A minibinder for a DUF551 domain-containing protein

The target was a DUF551 domain-containing protein, with this sequence: MNKFLANASAEVLELLDEVADEMVSLFSLSEAEAVARINAQWPEQKFLEDSDIVLHEDAYYWALFIYYDGEVPDWAPSADRSSWVPAPKPEAGTEYWTLG

The starting design was an 81-residue minibinder: GLSPLEIVVEYLKKNIPTFKNISMDEENETFTFIKSDGSKFIGRIEKFEPFEDDPGWNRVELIVKDEKGEEKTYVVYVPVQ

Predicted complex (target, then binder):
């Protein structure tokens, strides 16, 4: 079973790994949960090319976008995030939990 | 119906989290945006074509130019409108 559900090129898969690592570091998630959140973000998106525009954005910003369901008031690394509401954890038992 | 430029710009506004101040220049058929680090870019559509393997999608080739004038080609798949 592949770690990421997206049909993605090698360069995009590398980005998705970096996004998962950022989410683990920034939000103290398990790798399994970080991967599940990434899988839930792009259930139908096609990332078939090594030159996909998704690569124009760094993993840090994707980690924030995914974790907060697009509700990111302040992109700065120094932002106080204590009042922000995370997206709900993906439902247990769904296909998004590729690492358990 | 929406033009290819409008389709791409609306998609980028919704789906690329740090692109700010996305604006169209219809006369020159370009769009501009600012990344979260403040760097500015100008983009244009090089190709906009149906994706043969899944006709619910278009494959779009973009040329994106940075402040130094250096261009890079990107691809984005957008749903058919």
């Amino acid at each position: 079973m592949n770690k990421f559900l997206a049909n993605a090129s090698a360069e995009v898969l590398e980005l998705l790994d970096e996004v998962a690592d950022e989410m683990v570091s920034l939000f103290s998630l398990s790798e399994a949960e970080a991967v599940a959140r990434i899988n839930a973000q792009w259930p139908e998106q096609k990332f078939l090319e090594d030159s996909d525009i998704v690569l124009h954005e760094d993993a840090y910003y994707w980690a924030l976008f995914i974790y907060y369901d697009g509700e990111v008031p302040d992109w700065a690394p120094s932002a106080d995030r204590s009042s922000w509401v995370p997206a709900p954890k993906p439902e247990a038992g769904t296909e998004y939990w590729t690492l358990g | 119906g929406l033009s290819p430029l409008e389709i791409v710009v609306e998609y980028l506004k919704k789906n690329i989290p740090t692109f700010k101040n996305i604006s169209m220049d219809e006369e020159n058929e370009t769009f501009t945006f600012i990344k979260s680090d403040g760097s500015k870019f100008i983009g244009r559509i090089e190709k906009f074509e149906p994706f043969e393997d899944d006709p619910g999608w278009n494959r779009v080739e973009l040329i994106v130019k940075d402040e130094k004038g250096e261009e890079k080609t990107y691809v984005v798949y957008v749903p058919v409108q």

The site combined loops and helices. Binder strand 5 paired with the backbone of target Ser51 and Ile53, while nearby side chains met the target loop carrying Gln45, Lys46, Leu48 and Glu49. The binder's first helix and the loop after it faced a largely hydrophobic patch that included target Ile53, Tyr61, Trp62 and Phe65, and binder strand 2 reached target His56. All structures and binding effects described here were computed, not measured.

The starting design served as the current lead, and the first edit to it was p.Phe51Asp, in a binder loop. This was predicted to diminish binding. The phenyl ring had rested against target Lys46 and Leu48, whereas aspartate made only a salt bridge to Lys46. The charge pair apparently could not repay the loss of nonpolar contact.

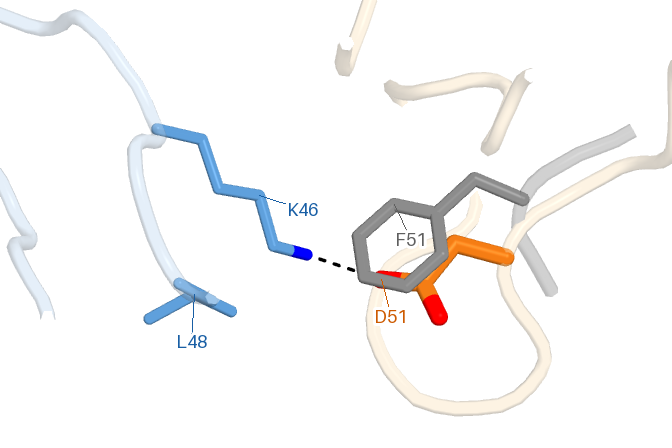
The p.Phe51Asp edit, with the old side chain in gray, the new one in orange, and target Lys46 and Leu48 in blue. Throughout, dashed lines are the polar contacts of just the one model drawn; some don't hold up in repeat predictions, and the text doesn't count them.

On binder strand 4, p.Arg59Lys left predicted binding about the same. Lysine preserved the salt bridge to target Glu49, suggesting that either positive side chain could serve. Elsewhere, binder Phe19 lost contact with target His56. The edit was not kept.

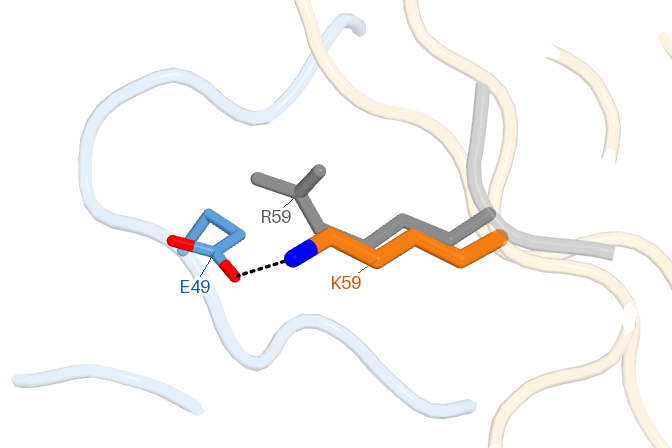
The p.Arg59Lys edit beside target Glu49.

The next design carried p.Tyr77Asp, on strand 5, and was predicted to bind more weakly. Tyrosine had lain across target Lys46, Leu48 and Glu49, hydrogen bonding to Glu49 and, through its backbone, to Gln45. Aspartate lost all of this and put a negative charge near target Asp52. Both lost contact and repulsion may have contributed, despite added packing between binder Arg59 and target Glu49.

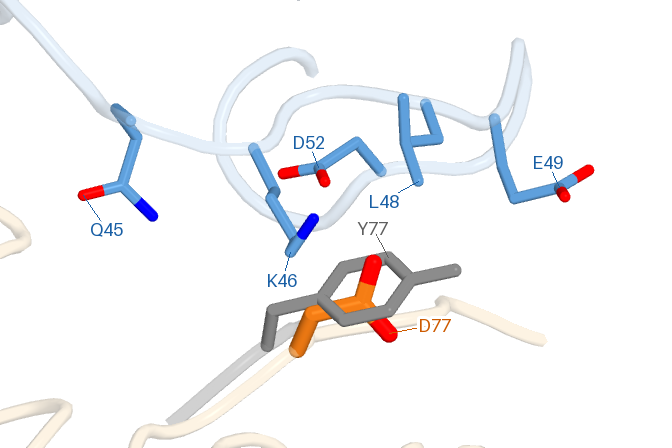
The p.Tyr77Asp edit among target Gln45, Lys46, Leu48, Glu49 and Asp52.

Two edits then came together, p.Trp57Lys on strand 4 and p.Val75Tyr on strand 5, and the pair was predicted to be harmful. Tryptophan had covered target Glu44, Gln45 and Lys46, but lysine found no stable partner. Tyrosine at 75 retained valine's contact with target Glu49 and its backbone hydrogen bonds to Ser51 and Ile53. That made position 57 the likelier cause, although neither edit was tested alone.

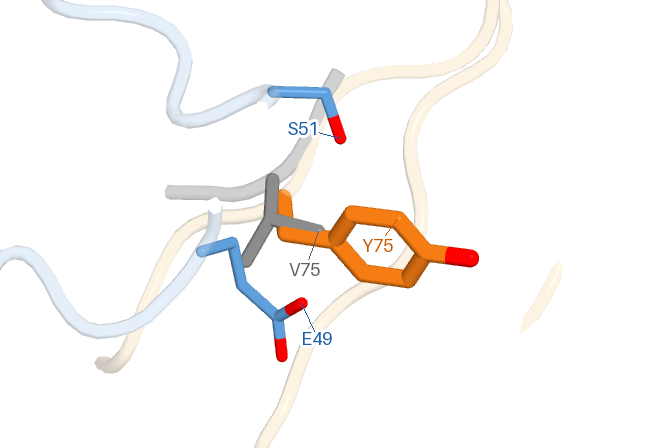
The p.Val75Tyr edit with target Glu49 and Ser51.

At the same strand 4 position, p.Trp57Phe was predicted to be harmless, without offering a gain. The smaller ring still leaned on target Lys46 while giving up Glu44 and Gln45. An aromatic face against the lysine's hydrocarbon stem may have been enough. The starting design remained the current lead.

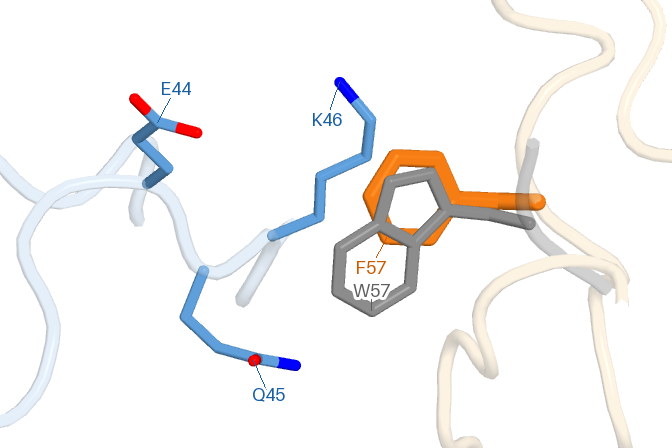
The p.Trp57Phe edit near target Glu44, Gln45 and Lys46.

In the loop after the binder's first helix, p.Thr18Pro was predicted to boost binding. Threonine had hydrogen bonded to target Glu57 and touched Glu57, Tyr61 and Trp75; proline kept only the packing against Glu57. The contacts therefore did not explain the gain. Proline restricts the backbone, so it might have steadied a useful loop shape. This design became the current lead.

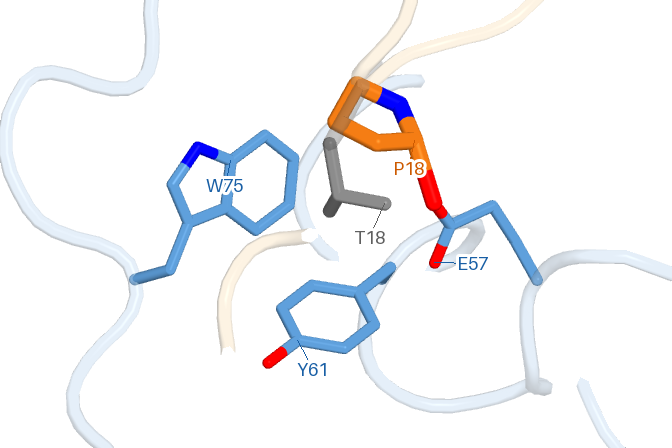
The p.Thr18Pro edit with target Glu57, Tyr61 and Trp75.

One residue along that loop, p.Phe19Trp made no appreciable difference to predicted binding. In the current lead, phenylalanine sat against target Ile53, and the larger indole reached His56 as well. The extra aromatic surface seemed to add little, and the edit was set aside.

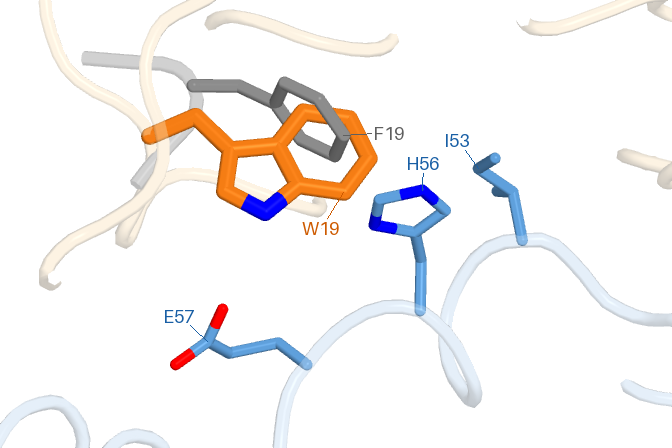
The p.Phe19Trp edit alongside target Ile53, His56 and Glu57.

A design with p.Pro17Ile, in the same loop, was predicted to bind more tightly. Proline had rested on target Phe65, whereas isoleucine only grazed His56, Tyr61 and Phe65. Around it, binder Ile16 gained a backbone hydrogen bond to target Tyr61, and binder Pro18 traded target Glu57 for Phe65. Binder Phe33 and Phe41 both lost contact with target His56. The benefit plausibly came from the loop settling differently, more than from isoleucine's own contacts. The edit joined p.Thr18Pro in the current lead.

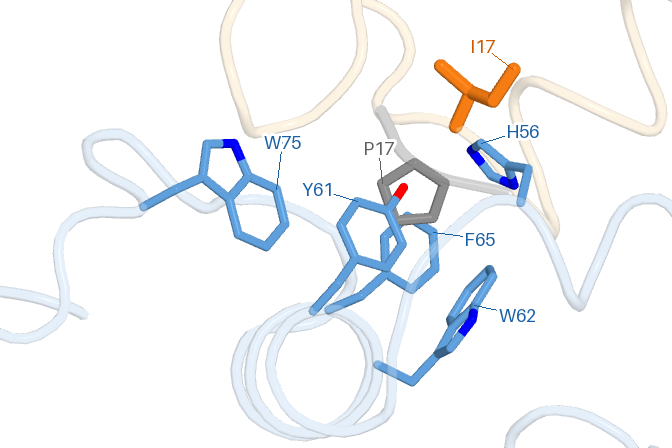
The p.Pro17Ile edit among target His56, Tyr61, Trp62, Phe65 and Trp75.

Within the first helix, p.Lys14Tyr was predicted to be neutral. Lysine had only brushed target Gln41, and tyrosine made similarly faint contact with Gln41 and Phe65. The side chain probably lay too far toward the rim to matter much, and lysine stayed.

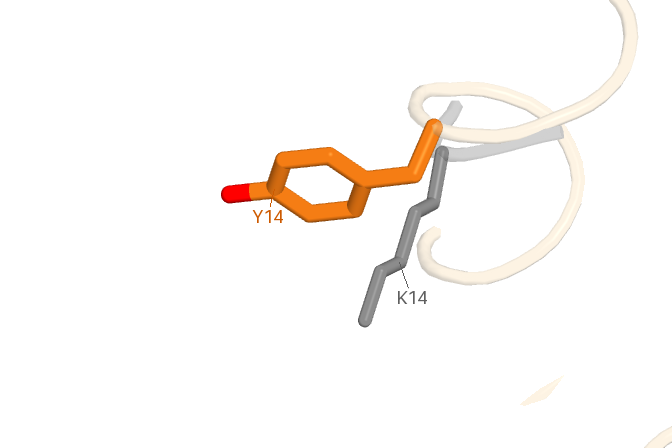
The p.Lys14Tyr edit, with no target residue near enough to be drawn.

Back in the loop, p.Phe19Lys was predicted to be helpful. By now the phenylalanine made only glancing contact with target Glu71, and lysine had no lasting contact at all, so no direct interaction accounted for the result. A charged side chain may have suited this position better than an underused ring, particularly near an acidic target. The edit was carried forward.

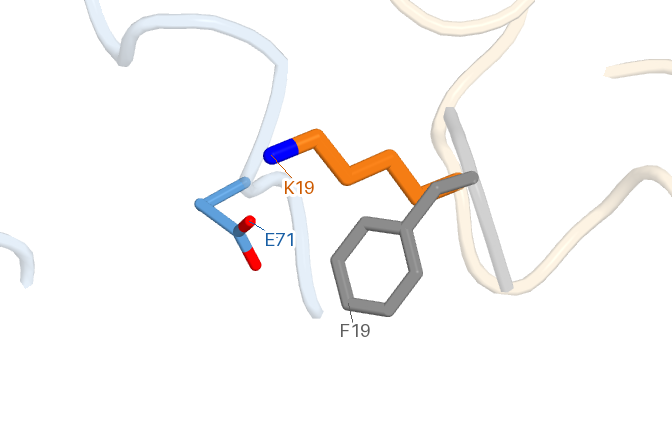
The p.Phe19Lys edit with target Glu71.

The next design combined p.Tyr11Asn, in the first helix, with p.Ser36Asn, in the loop after strand 2, and was predicted to bind more weakly. Position 11 lost its packing against target Gln45. Position 36 stayed against target Tyr61 and Trp75 but lost the hydrogen bonds that serine's side chain and backbone had made to Glu57. Binder Lys35 also stopped packing against target His56. Either edit, or both, could have been responsible, and neither was kept.

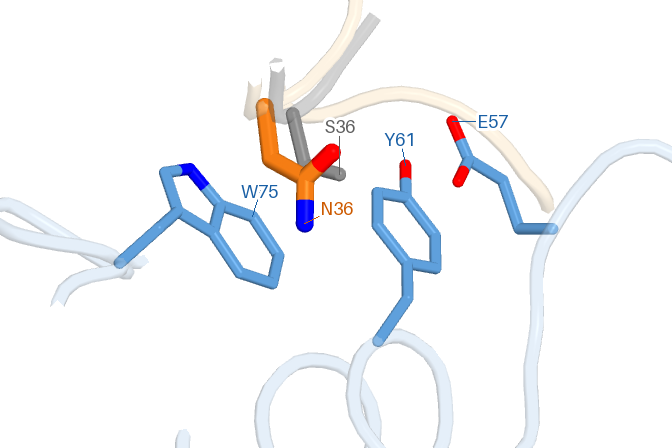
The p.Ser36Asn edit beside target Glu57, Tyr61 and Trp75.

On strand 2, p.Lys35Tyr was predicted to diminish binding severely. Lysine had lain along target His56 and Glu57 and donated a hydrogen bond to the backbone of His56. Tyrosine kept the packing but not that bond. Contacts shifted elsewhere too: binder Leu12 left target Ile53, and binder Asn15 lost hydrogen bonds to target Trp42 and Gln45. New ones, from binder Tyr11 to target Gln45 and binder Tyr74 to target His56, evidently did not compensate. A slender, flexible donor seemed to fit where a bulky ring disturbed the wider interface.

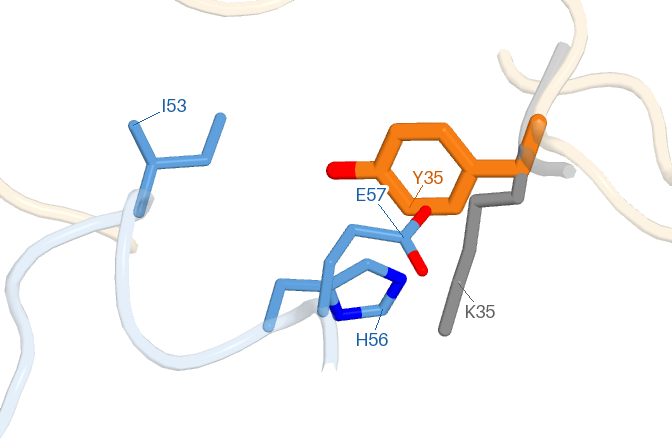
The p.Lys35Tyr edit near target Ile53, His56 and Glu57.

Another pair, p.Tyr11Phe in the first helix and p.Val76Ala on strand 5, was predicted to boost binding. Phenylalanine held the ring's contact with target Gln45 without the hydroxyl. Valine had pressed against target Ile53, while alanine only skimmed Asp52 and Ile53. Meanwhile, target Gln45 gained a hydrogen bond with the backbone of binder Tyr77 and lost one with binder Asn15. The trimmed side chains may have let the strand seat better, but the credit could not be divided. Both edits entered the current lead.

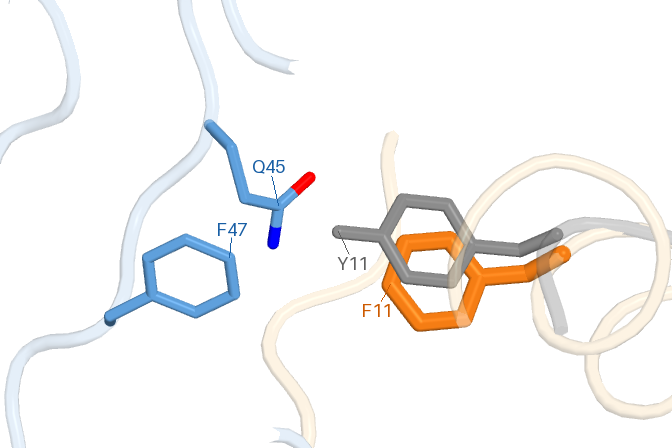
The p.Tyr11Phe edit with target Gln45 and Phe47.

Predicted binding held steady with p.Arg59His, on strand 4. A hydrogen bond to target Glu49 replaced the salt bridge. Taken with the earlier lysine design, this suggested that a polar partner for Glu49 sufficed, even without a full positive charge. Arginine was retained.

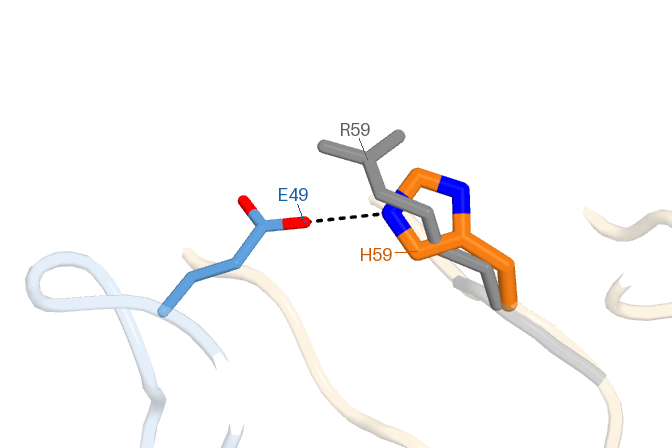
The p.Arg59His edit beside target Glu49.

Together, p.Met24Ile on strand 1 and p.Tyr77Asn on strand 5 were predicted to be harmless but no improvement. Neither residue at 24 engaged the target consistently. Asparagine at 77 gave up target Leu48 and Glu49, yet kept the backbone hydrogen bond to Gln45 and the contact with Lys46, and added a hydrogen bond to the Lys46 backbone. Compared with the earlier aspartate, this hinted that charge mattered more than size, although the background and the accompanying edit differed. The current lead was unchanged.

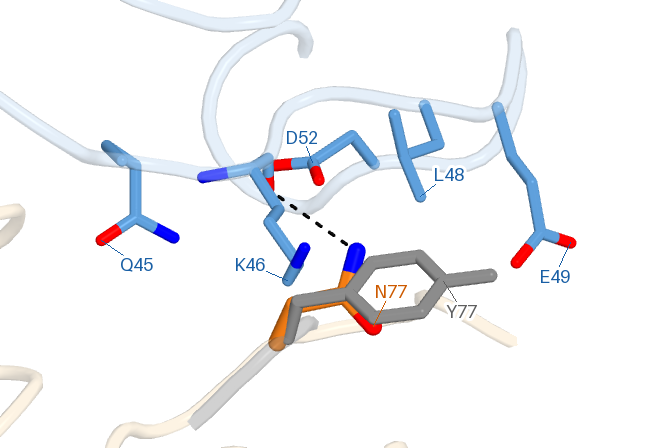
The p.Tyr77Asn edit among target Gln45, Lys46, Leu48, Glu49 and Asp52.

The loop edit p.Phe51Leu was predicted to leave binding much as it was. Leucine stayed against target Lys46 but no longer reached Leu48. Since aspartate had fared worse here, nonpolar character seemed more important than the ring itself. The edit was not adopted.

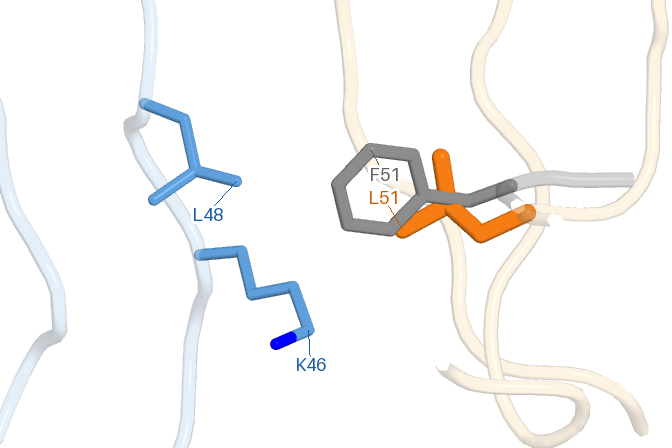
The p.Phe51Leu edit with target Lys46 and Leu48.

In the first helix, p.Leu12Glu was predicted to be harmful. Leucine had nestled against target Ile53, which glutamate scarcely touched. A carboxylate probably made a poor neighbor for that hydrophobic side chain, and leucine stayed.

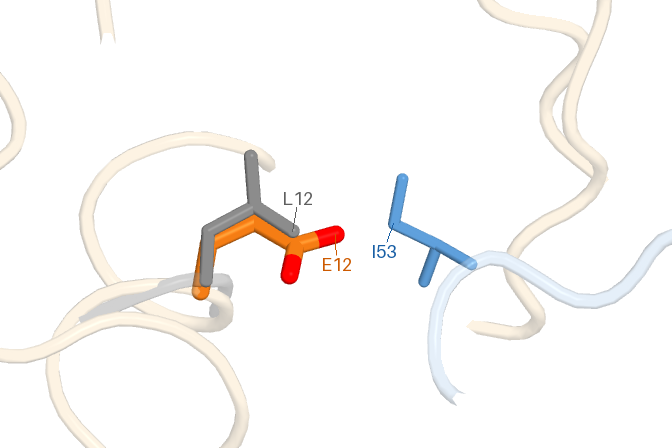
The p.Leu12Glu edit beside target Ile53.

The best design overall carried p.Tyr11Phe, p.Pro17Ile, p.Thr18Pro, p.Phe19Lys and p.Val76Ala. It ranked far above the start in predicted binding, and its interface was modelled with confidence. Its sequence was: GLSPLEIVVEFLKKNIIPKKNISMDEENETFTFIKSDGSKFIGRIEKFEPFEDDPGWNRVELIVKDEKGEEKTYVAYVPVQ

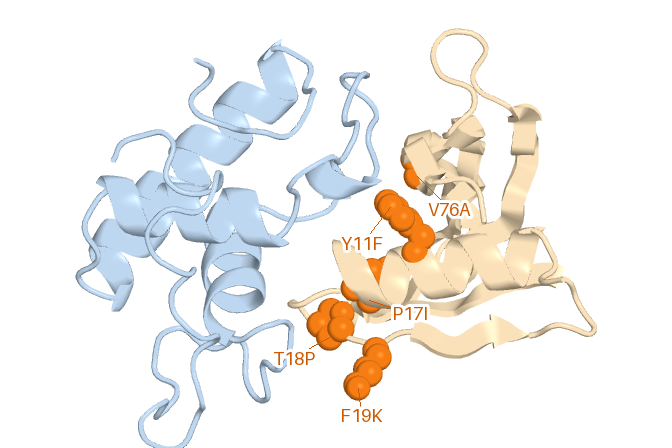
The whole final complex, with the target in pale blue, the binder in pale orange, and side chains that differ from the start as orange spheres.

For a binder to this target, the predictions favored nonpolar cover for the loop around target Lys46: phenylalanine or leucine at binder position 51, and an aromatic ring at 57. Binder position 59 accepted arginine, lysine or histidine as a partner for target Glu49. On strand 5, binder position 75 supplied backbone pairing, and 77 suited an uncharged side chain able to hydrogen bond. In the helix, the favored arrangement put binder Leu12 and Ile16 against target Ile53, and a ring at binder position 11 against target Gln45, with phenylalanine there doing best in combination with alanine at 76.

Across the site, the predictions favored keeping binder Lys35 bonded to the backbone of target His56 and, less certainly, binder Ser36 bonded to target Glu57. They preferred isoleucine, proline and lysine at binder positions 17 to 19, perhaps for loop shape and solvation more than direct contact. They argued against acidic side chains at binder positions 12, 51 and 77, against the paired edits that removed the ring at 11 or 57, and most strongly against tyrosine in place of binder Lys35.